The target is a bAvd-like domain-containing protein from Bacillota, or possibly one domain of it: MESNKSNLVIYQKYMELIEYTNNILRKYPKSETFALVKECKSTLYAGLRLLIYAIKAYQKNDKLKYLNELDTNLHILKVHIRLSYKYKYISMQNYQTWSSLITNICNMLGGWINSCQKR

The starting binder was a nanobody (VHH): EVQLVESGGGVVQPGRSLRLSCAASGFTLSSYFMHWVRQAPGKGLEWIGNIEDDGFTIYNPSLKSLVTISRDDSTNTLYLQMNSLRAEDTAIYYCARGDFIGPGKGLRYYWGKGTLVTVSS

Folding the sequences together gives this model.
């Protein structure tokens, strides 16, 4: 019940991340379809699953488990986009936008984790 | 009340190194992307680089070999290490906090007041 508006906001931001990620990945070379593109999408949608489990969990320990796994998934996604930038699949501007989207979610997640730990 | 206070500027000789500091208050550095930017006399702003929330850095390609950005989260302080300074590095150096405002909209910046570095040739 607490932070229903906060749950809606983080869910909305995650959906924005999904849309942005899918749009960028369309431009990757075909050789990456079953490599970096697949890894990015897999990590992205596994994170969505974790987010929904965290929203639905009411046991503190289960909720913290999902939140920590989601945080790890987001950091893995940061590595994927850094590789994308290194390989020149995306511009510096695309990288900075994509990284900022991820970090915005990480910040909200950190606040959520801290709130759960204080209970 | 976001505040950014740069320090460590001054007069230095060519070929020397200098480390600038940026003390942040009103927010936690590790929650934001932090930037260094400089403005030489009579010139526009030149982006030096940034450091992300987890410590990853990106630099202006023309300055990449000359600068290093770091931070100390325990003191909430951002640093710029500059090496092999030349007269053309004379500028006001600013730190800035970048706030993401949306896809396609970019960043909003909150600026410090700057610190002057003069490299005498």
């Amino acid at each position: 019940m607490e932070s229903n508006k906060s749950n809606l906001v983080i869910y909305q931001k995650y959906m924005e991340l999904i849309e942005y990620t899918n749009n960028i990945l369309r431009k990757y070379p075909k050789s990456e379809t079953f490599a970096l593109v697949k890894e990015c999408k897999s990590t992205l949608y596994a994170g969505l699953r974790l987010l929904i489990y965290a929203i639905k969990a009411y046991q503190k320990n289960d909720k913290l488990k999902y939140l920590n796994e989601l945080d790890t998934n987001l950091h893995i996604l940061k590595v994927h986009i850094r590789l994308s930038y290194k390989y020149k699949y995306i511009s510096m501007q695309n990288y900075q936008t994509w990284s900022s989207l991820i970090t915005n979610i990480c910040n909200m997640l950190g606040g959520w984790i801290n709130s759960c730990q204080k209970r | 009340e976001v505040q950014l206070v740069e320090s460590g500027g001054g007069v230095v000789q060519p070929g020397r190194s200098l480390r600038l500091s940026c003390a942040a208050s009103g927010f936690t550095l590790s929650s934001y992307f932090m930037h260094w930017v400089r403005q030489a006399p009579g010139k526009g702003l030149e982006w030096i680089g940034n450091i992300e929330d987890d410590g990853f850095t990106i630099y202006n390609p023309s300055l990449k070999s000359l600068v290093t950005i770091s931070r100390d989260d325990s003191t909430n302080t951002l640093y710029l290490q500059m090496n092999s300074l030349r007269a053309e590095d004379t500028a006001i150096y600013y730190c800035a906090r970048g706030d993401f405002i949306g896809p396609g909209k970019g960043l909003r910046y909150y600026w410090g007041k700057g610190t002057l570095v003069t490299v005498s040739s």

Numbering is sequential along each chain, and all mutations were in the binder. The site lay on the target's helices. In the binder's CDR2 loop, E52 and D54 formed salt bridges with target R82, and D53 with target K78. Binder W47, F56 and I58 covered the area around target Y85, M92 and Y95, while binder F33 (CDR1), F100 and P103 (CDR3) lay along the target's T97–T103 stretch.

All structures and binding outcomes here were computed rather than measured.

## Mutant 1

With S31→K, F33→I, F56→Y and G102→S, the modelled interface improved, and this became the baseline, the design carried forward. K31 gained a backbone hydrogen bond to target N107, and the smaller I33 kept target S99 and T103 but left S100. Y56 stayed on target R82, giving up target Y95, which binder N50 now engaged. S102 grazed target E16. No mutation could be credited individually.

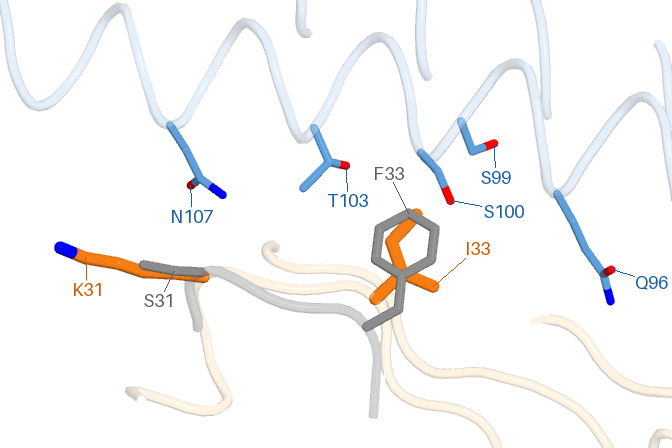
F33→I and S31→K are shown with target S99, T103 and N107 (old side chains gray, new orange, target blue). The close-ups each come from a single predicted structure, whose polar contacts are dashed; the text counts only contacts that most of the models share.

## Mutant 2

K31→Q, D53→E, Y56→F and F100→N gave a predicted loss. The first three kept their contacts, but N100 only brushed target N104, where phenylalanine had covered target T97, S100 and L101. Losing that ring was the likeliest cause.

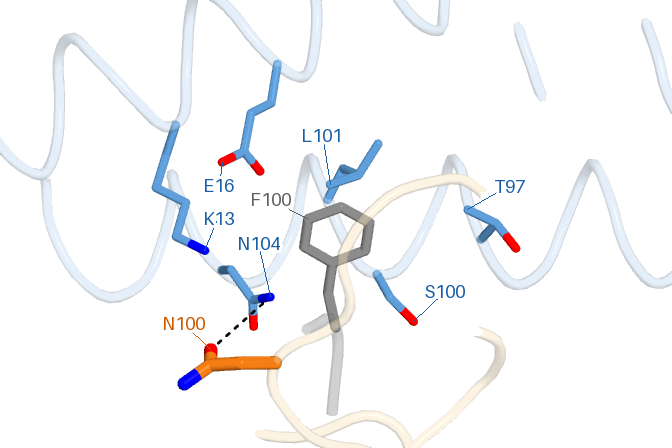
F100→N is shown with target T97, S100, L101 and N104.

## Mutant 3

Predicted affinity fell with G98→D, I101→L, L107→Q and Y109→A. D98 gained a hydrogen bond to target S100, but binder positions 101 and 109 lost theirs to target K13 and Q96. Polar Q107 also gave up most of leucine's packing against target Q96 and T97.

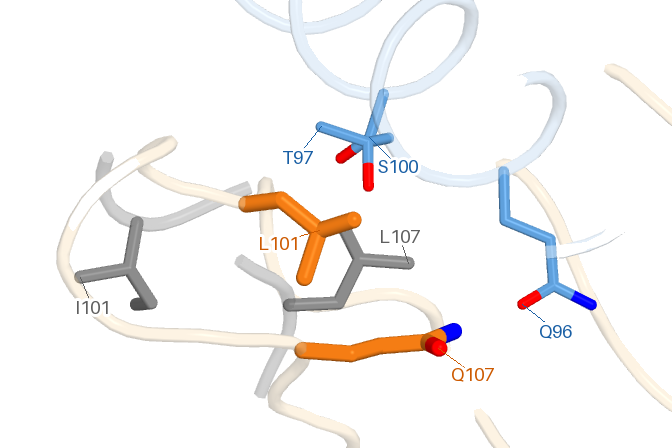
L107→Q and I101→L appear with target Q96, T97 and S100.

## Mutant 4

The combination K31→H, I58→W, Y59→F and Y109→S was predicted to bind more weakly. W58 reached target M92 and hydrogen-bonded to target Y95, but binder W47 and N50 lost those same interactions, suggesting that the bulky ring merely displaced its neighbours. H31 and S109 lost hydrogen bonds to target N107 and Q96, and F59 stayed clear.

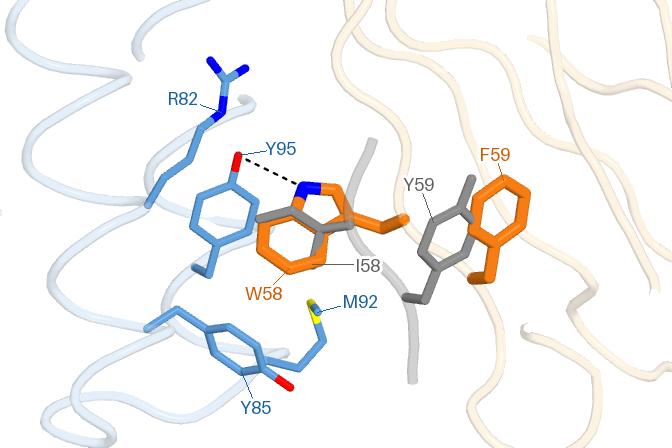
I58→W and Y59→F appear with target Y85, M92 and Y95.

## Mutant 5

E52→D, D53→R, Y56→R and P103→V produced a large predicted loss. The binder could not be placed reliably, so its new contacts were unknown. Shortening one acid and adding arginines opposite target K78 and R82 plausibly spoiled the charge match.

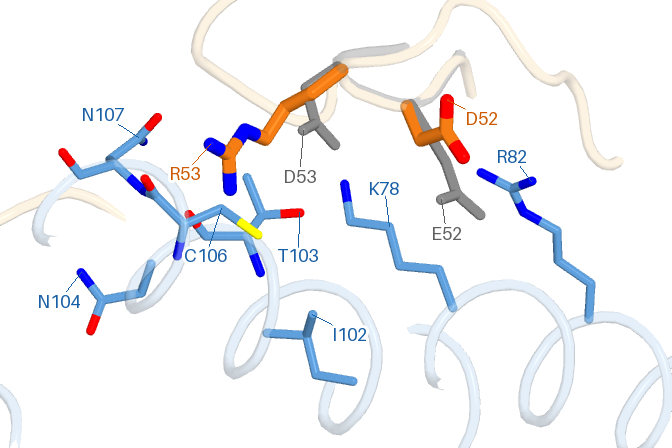
E52→D and D53→R are overlaid on the baseline pose, with target K78, R82 and T103.

## Mutant 6

With D53→L alone, the modelled interface deteriorated. Leucine still rested against target T103 but could neither hydrogen-bond to it nor form the salt bridge with target K78. Packing alone was apparently a poor substitute.

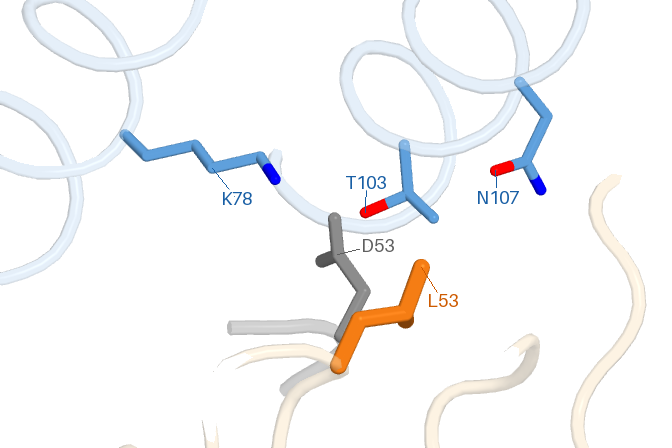
D53→L is shown with target K78, T103 and N107.

## Mutant 7

I33→L, N50→H, D53→S and Y59→N left predicted affinity about level, and the baseline stood. S53 left target T103 but, unlike leucine, hydrogen-bonded to target K78. H50 lay against target M92, Y95 and Q96, perhaps compensating for the lost salt bridge. L33 moved to target Q96, and N59 made no lasting contact.

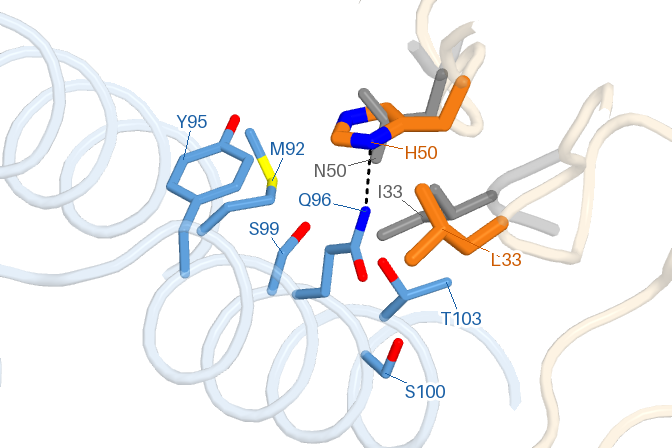
N50→H and I33→L appear with target M92, Y95, Q96 and S99.

## Mutant 8

Predicted affinity fell sharply with K31→P, Y56→F, F100→M and L107→V. F56 and M100 kept their partners, but P31 lost the backbone hydrogen bond to target N107, and the shorter V107 hardly reached target Q96 and T97. Binder N50 and D53 also lost hydrogen bonds, so the cost may have been widely spread.

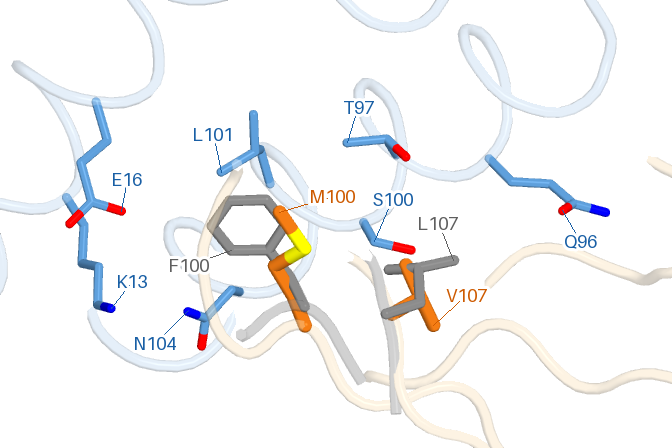
F100→M and L107→V appear with target Q96, T97, S100 and L101.

## Mutant 9

F100→Y alone brought a predicted gain and became the baseline. The ring still covered target T97, S100 and L101, while its added hydroxyl hydrogen-bonded to target E16. The benefit probably came from reaching a polar partner without sacrificing any packing.

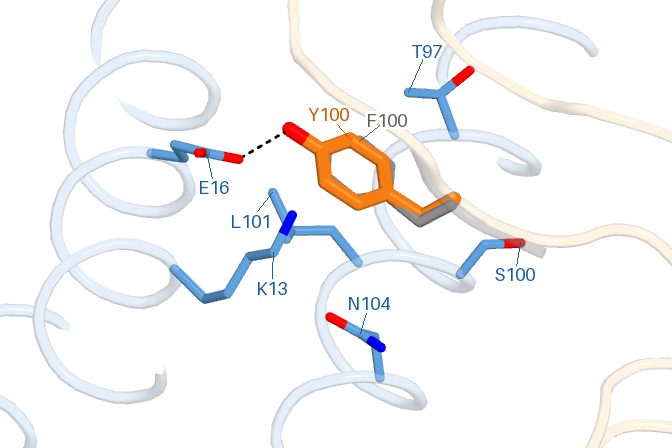
F100→Y is shown with target E16, T97, S100 and L101.

## Mutant 10

After D54→G, I58→L, Y100→F and L107→P, the modelled interface deteriorated greatly. G54 lost the salt bridge to target R82, and F100 the hydrogen bond to target E16. L58 also left R82, but it and P107 otherwise kept their packing, which pointed to the polar losses.

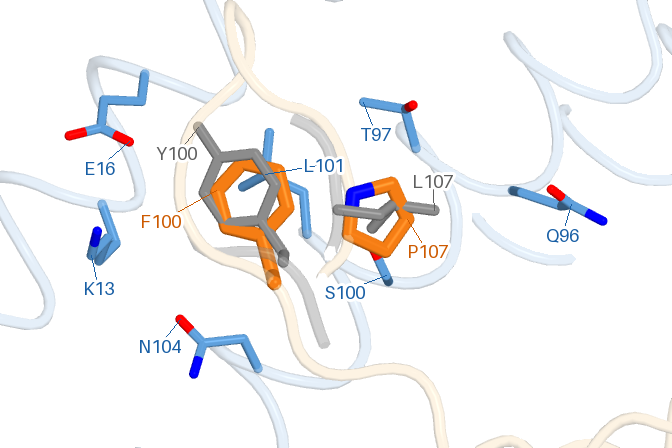
Y100→F and L107→P appear with target E16, Q96, T97 and S100.

## Mutant 11

K105→R made no appreciable predicted difference and was not kept. Both side chains are positively charged, and neither held a contact with the target.

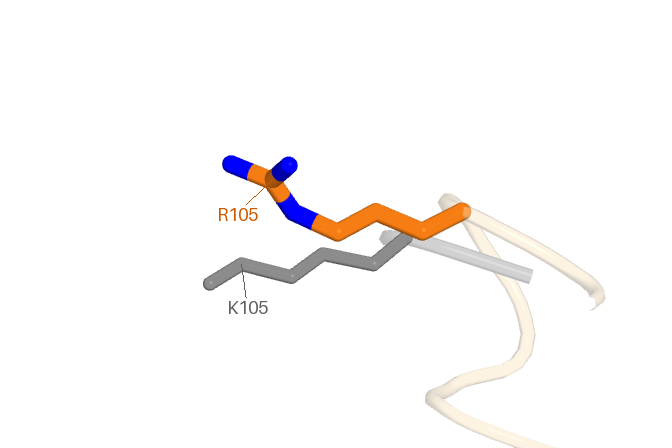
K105→R is shown with no target residue close enough to draw.

## Mutant 12

L29→V left the modelled interface about as good as before, and the baseline stayed. This CDR1 position did not engage the target. Binder L107 slipped off target T97 at no evident cost.

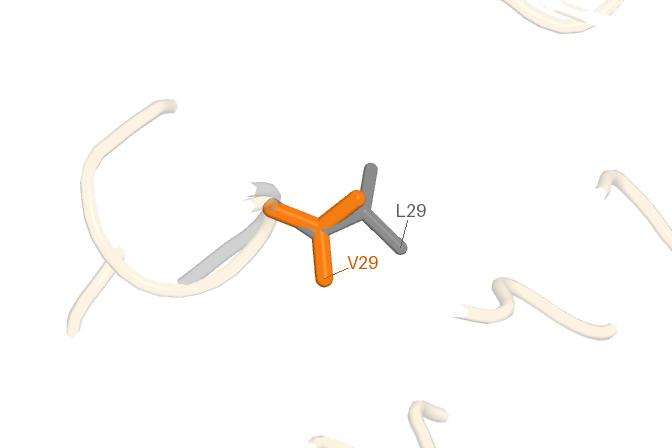
L29→V appears without any nearby target residue.

## Mutant 13

The mutant carrying Y100→W, S102→R, L107→T and Y109→M was predicted to bind much more weakly. W100 preserved tyrosine's contacts, and R102 skimmed target E16. The likelier trouble lay around target Q96, where the small T107 made only glancing contact and M109 lost the hydrogen bond.

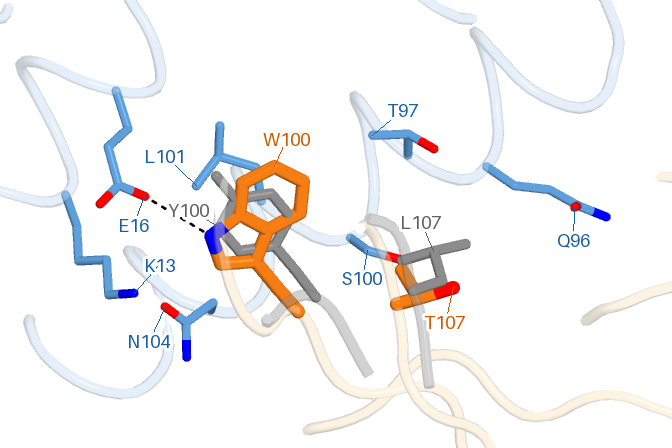
Y100→W and L107→T appear with target K13, E16, Q96 and S100.

## Mutant 14

L107→S by itself caused a large predicted loss. Leucine had lain across target Q96, T97 and S100, whereas serine scarcely reached the last of these. Binder H35, N50 and D53 also lost contacts, suggesting that this CDR3 side chain helped seat the other loops. Even a polar surface offers carbon atoms for a leucine to rest against.

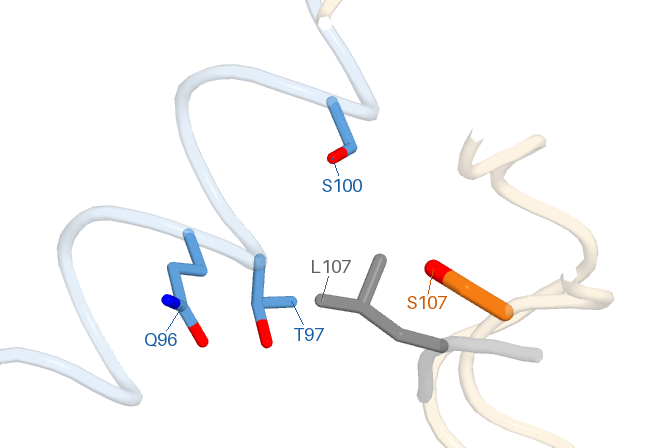
L107→S is shown with target Q96, T97 and S100.

## Mutant 15

With K31→L, I33→V, Y56→Q and I58→Y, predicted affinity fell steeply. The replaced residues had touched target N107, S99, R82, Y85 and Y95. No trustworthy pose emerged, so contacts could not identify the cause.

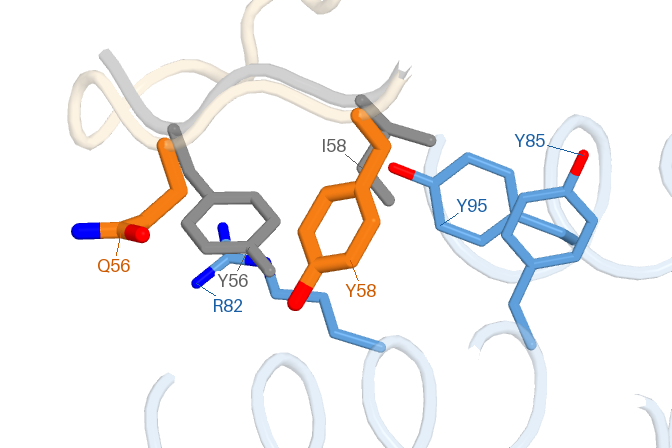
I58→Y and Y56→Q appear with target R82, Y85 and Y95.

## Mutant 16

The single mutant S102→Y was predicted to bind more weakly. Neither residue touched the target consistently, so the contacts left this result unexplained.

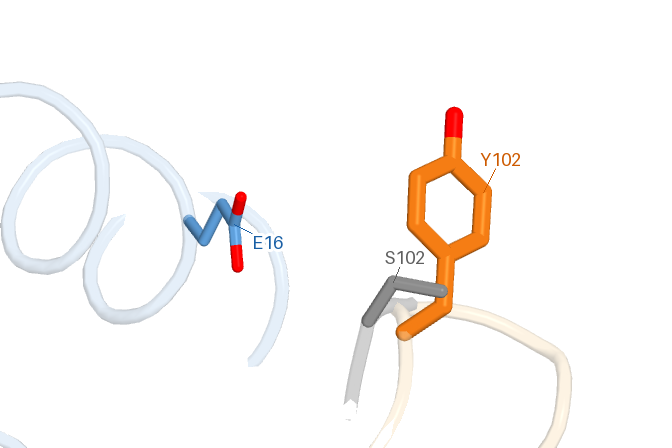
S102→Y is shown with target E16.

## Mutant 17

I33→T, H35→Y, D53→M and D54→I made the modelled interface deteriorate severely. Y35 stayed on target Q96, while T33 made only faint contacts. M53 lay against target T103 and C106, and I54 against target H75, but their salt bridges to target K78 and R82 were gone. Hydrophobic side chains seemed poorly suited to this basic patch.

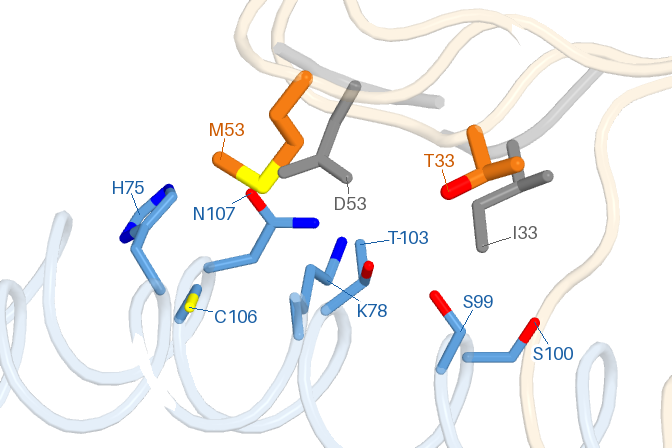
D53→M and I33→T appear with target K78, S99, T103 and C106.

## Mutant 18

Predicted affinity rose with I58→L, I101→D, K105→R and R108→K, and all four entered the baseline. Only L58 touched the target, trading target R82 for M92 while keeping Y85 and Y95. Binder E52 gained a salt bridge to target K78, although binder H35, N50 and L107 lost contacts. A better-seated CDR2 was a plausible explanation, but I58→L was never tested alone.

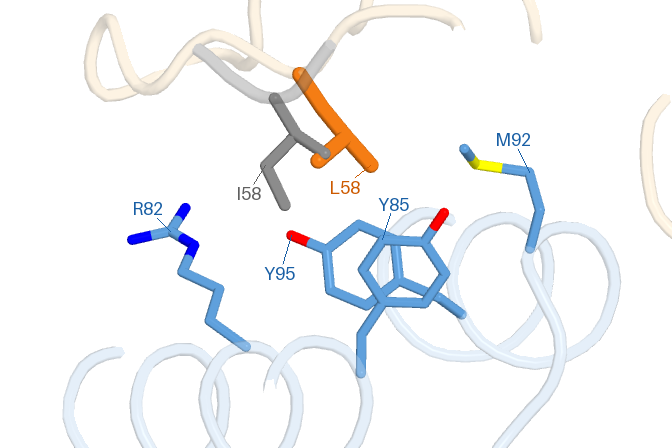
I58→L is shown with target R82, Y85, M92 and Y95.

## Mutant 19

D54→L, Y59→F, P103→I and G106→S led to a large predicted loss. L54 lay against target H75 and K78 but lost the salt bridge to target R82. I103 left target Y20, S106 lost a faint contact with target T97, and F59 changed little. The binder shifted and its E52 lost its salt bridges too, consistent with the acidic cluster helping to anchor the pose.

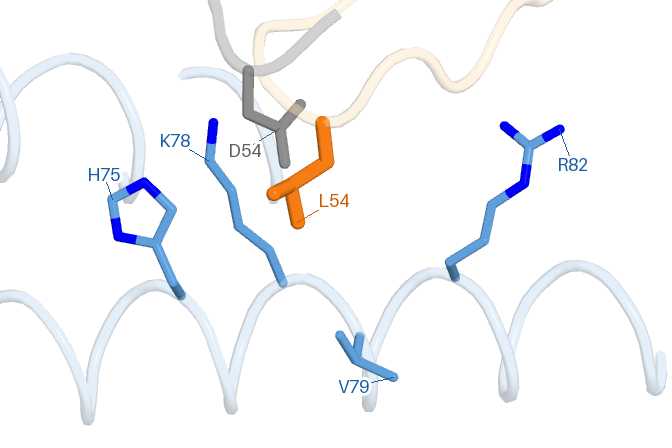
D54→L is shown with target H75, K78 and R82.

## What the target wants

The best design was mutant 18, which also carried the mutations of mutants 1 and 9 and was predicted to bind far more tightly than the start: EVQLVESGGGVVQPGRSLRLSCAASGFTLSKYIMHWVRQAPGKGLEWIGNIEDDGYTLYNPSLKSLVTISRDDSTNTLYLQMNSLRAEDTAIYYCARGDYDSPGRGLKYYWGKGTLVTVSS

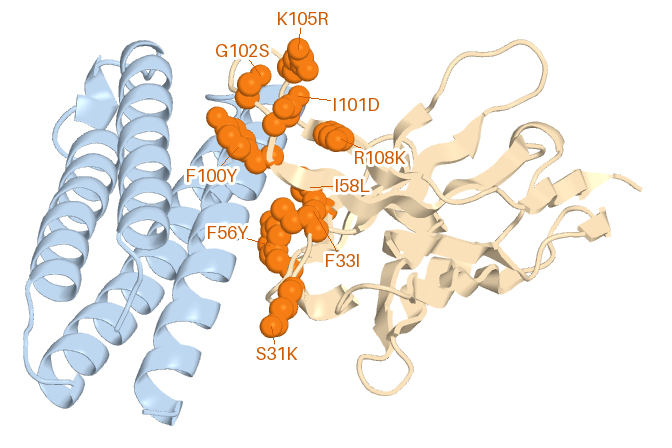
The final complex shows the target in pale blue, the binder in pale orange and side chains changed from the start as orange spheres.

The predictions favored an acidic CDR2, with binder E52, D53 and D54 facing target K78 and R82. Serine at 53 was tolerated alongside other mutations, but every mutant placing a hydrophobic or positive residue in this cluster fared worse.

In CDR3 they favored tyrosine at 100, its ring on target T97, S100 and L101 and its hydroxyl reaching target E16, together with leucine at 107 against target Q96. Single mutants supported both choices. With less direct evidence, they favored medium aliphatic residues at binder 33 and 58, a backbone hydrogen bond from binder 31 to target N107, and keeping binder Y109.

Besides stripping the CDR2 acids, the changes the predictions disfavored were small or polar residues at binder 107, tyrosine at 102 and, more tentatively, a non-aromatic residue at 100 or a bulky aromatic at 58.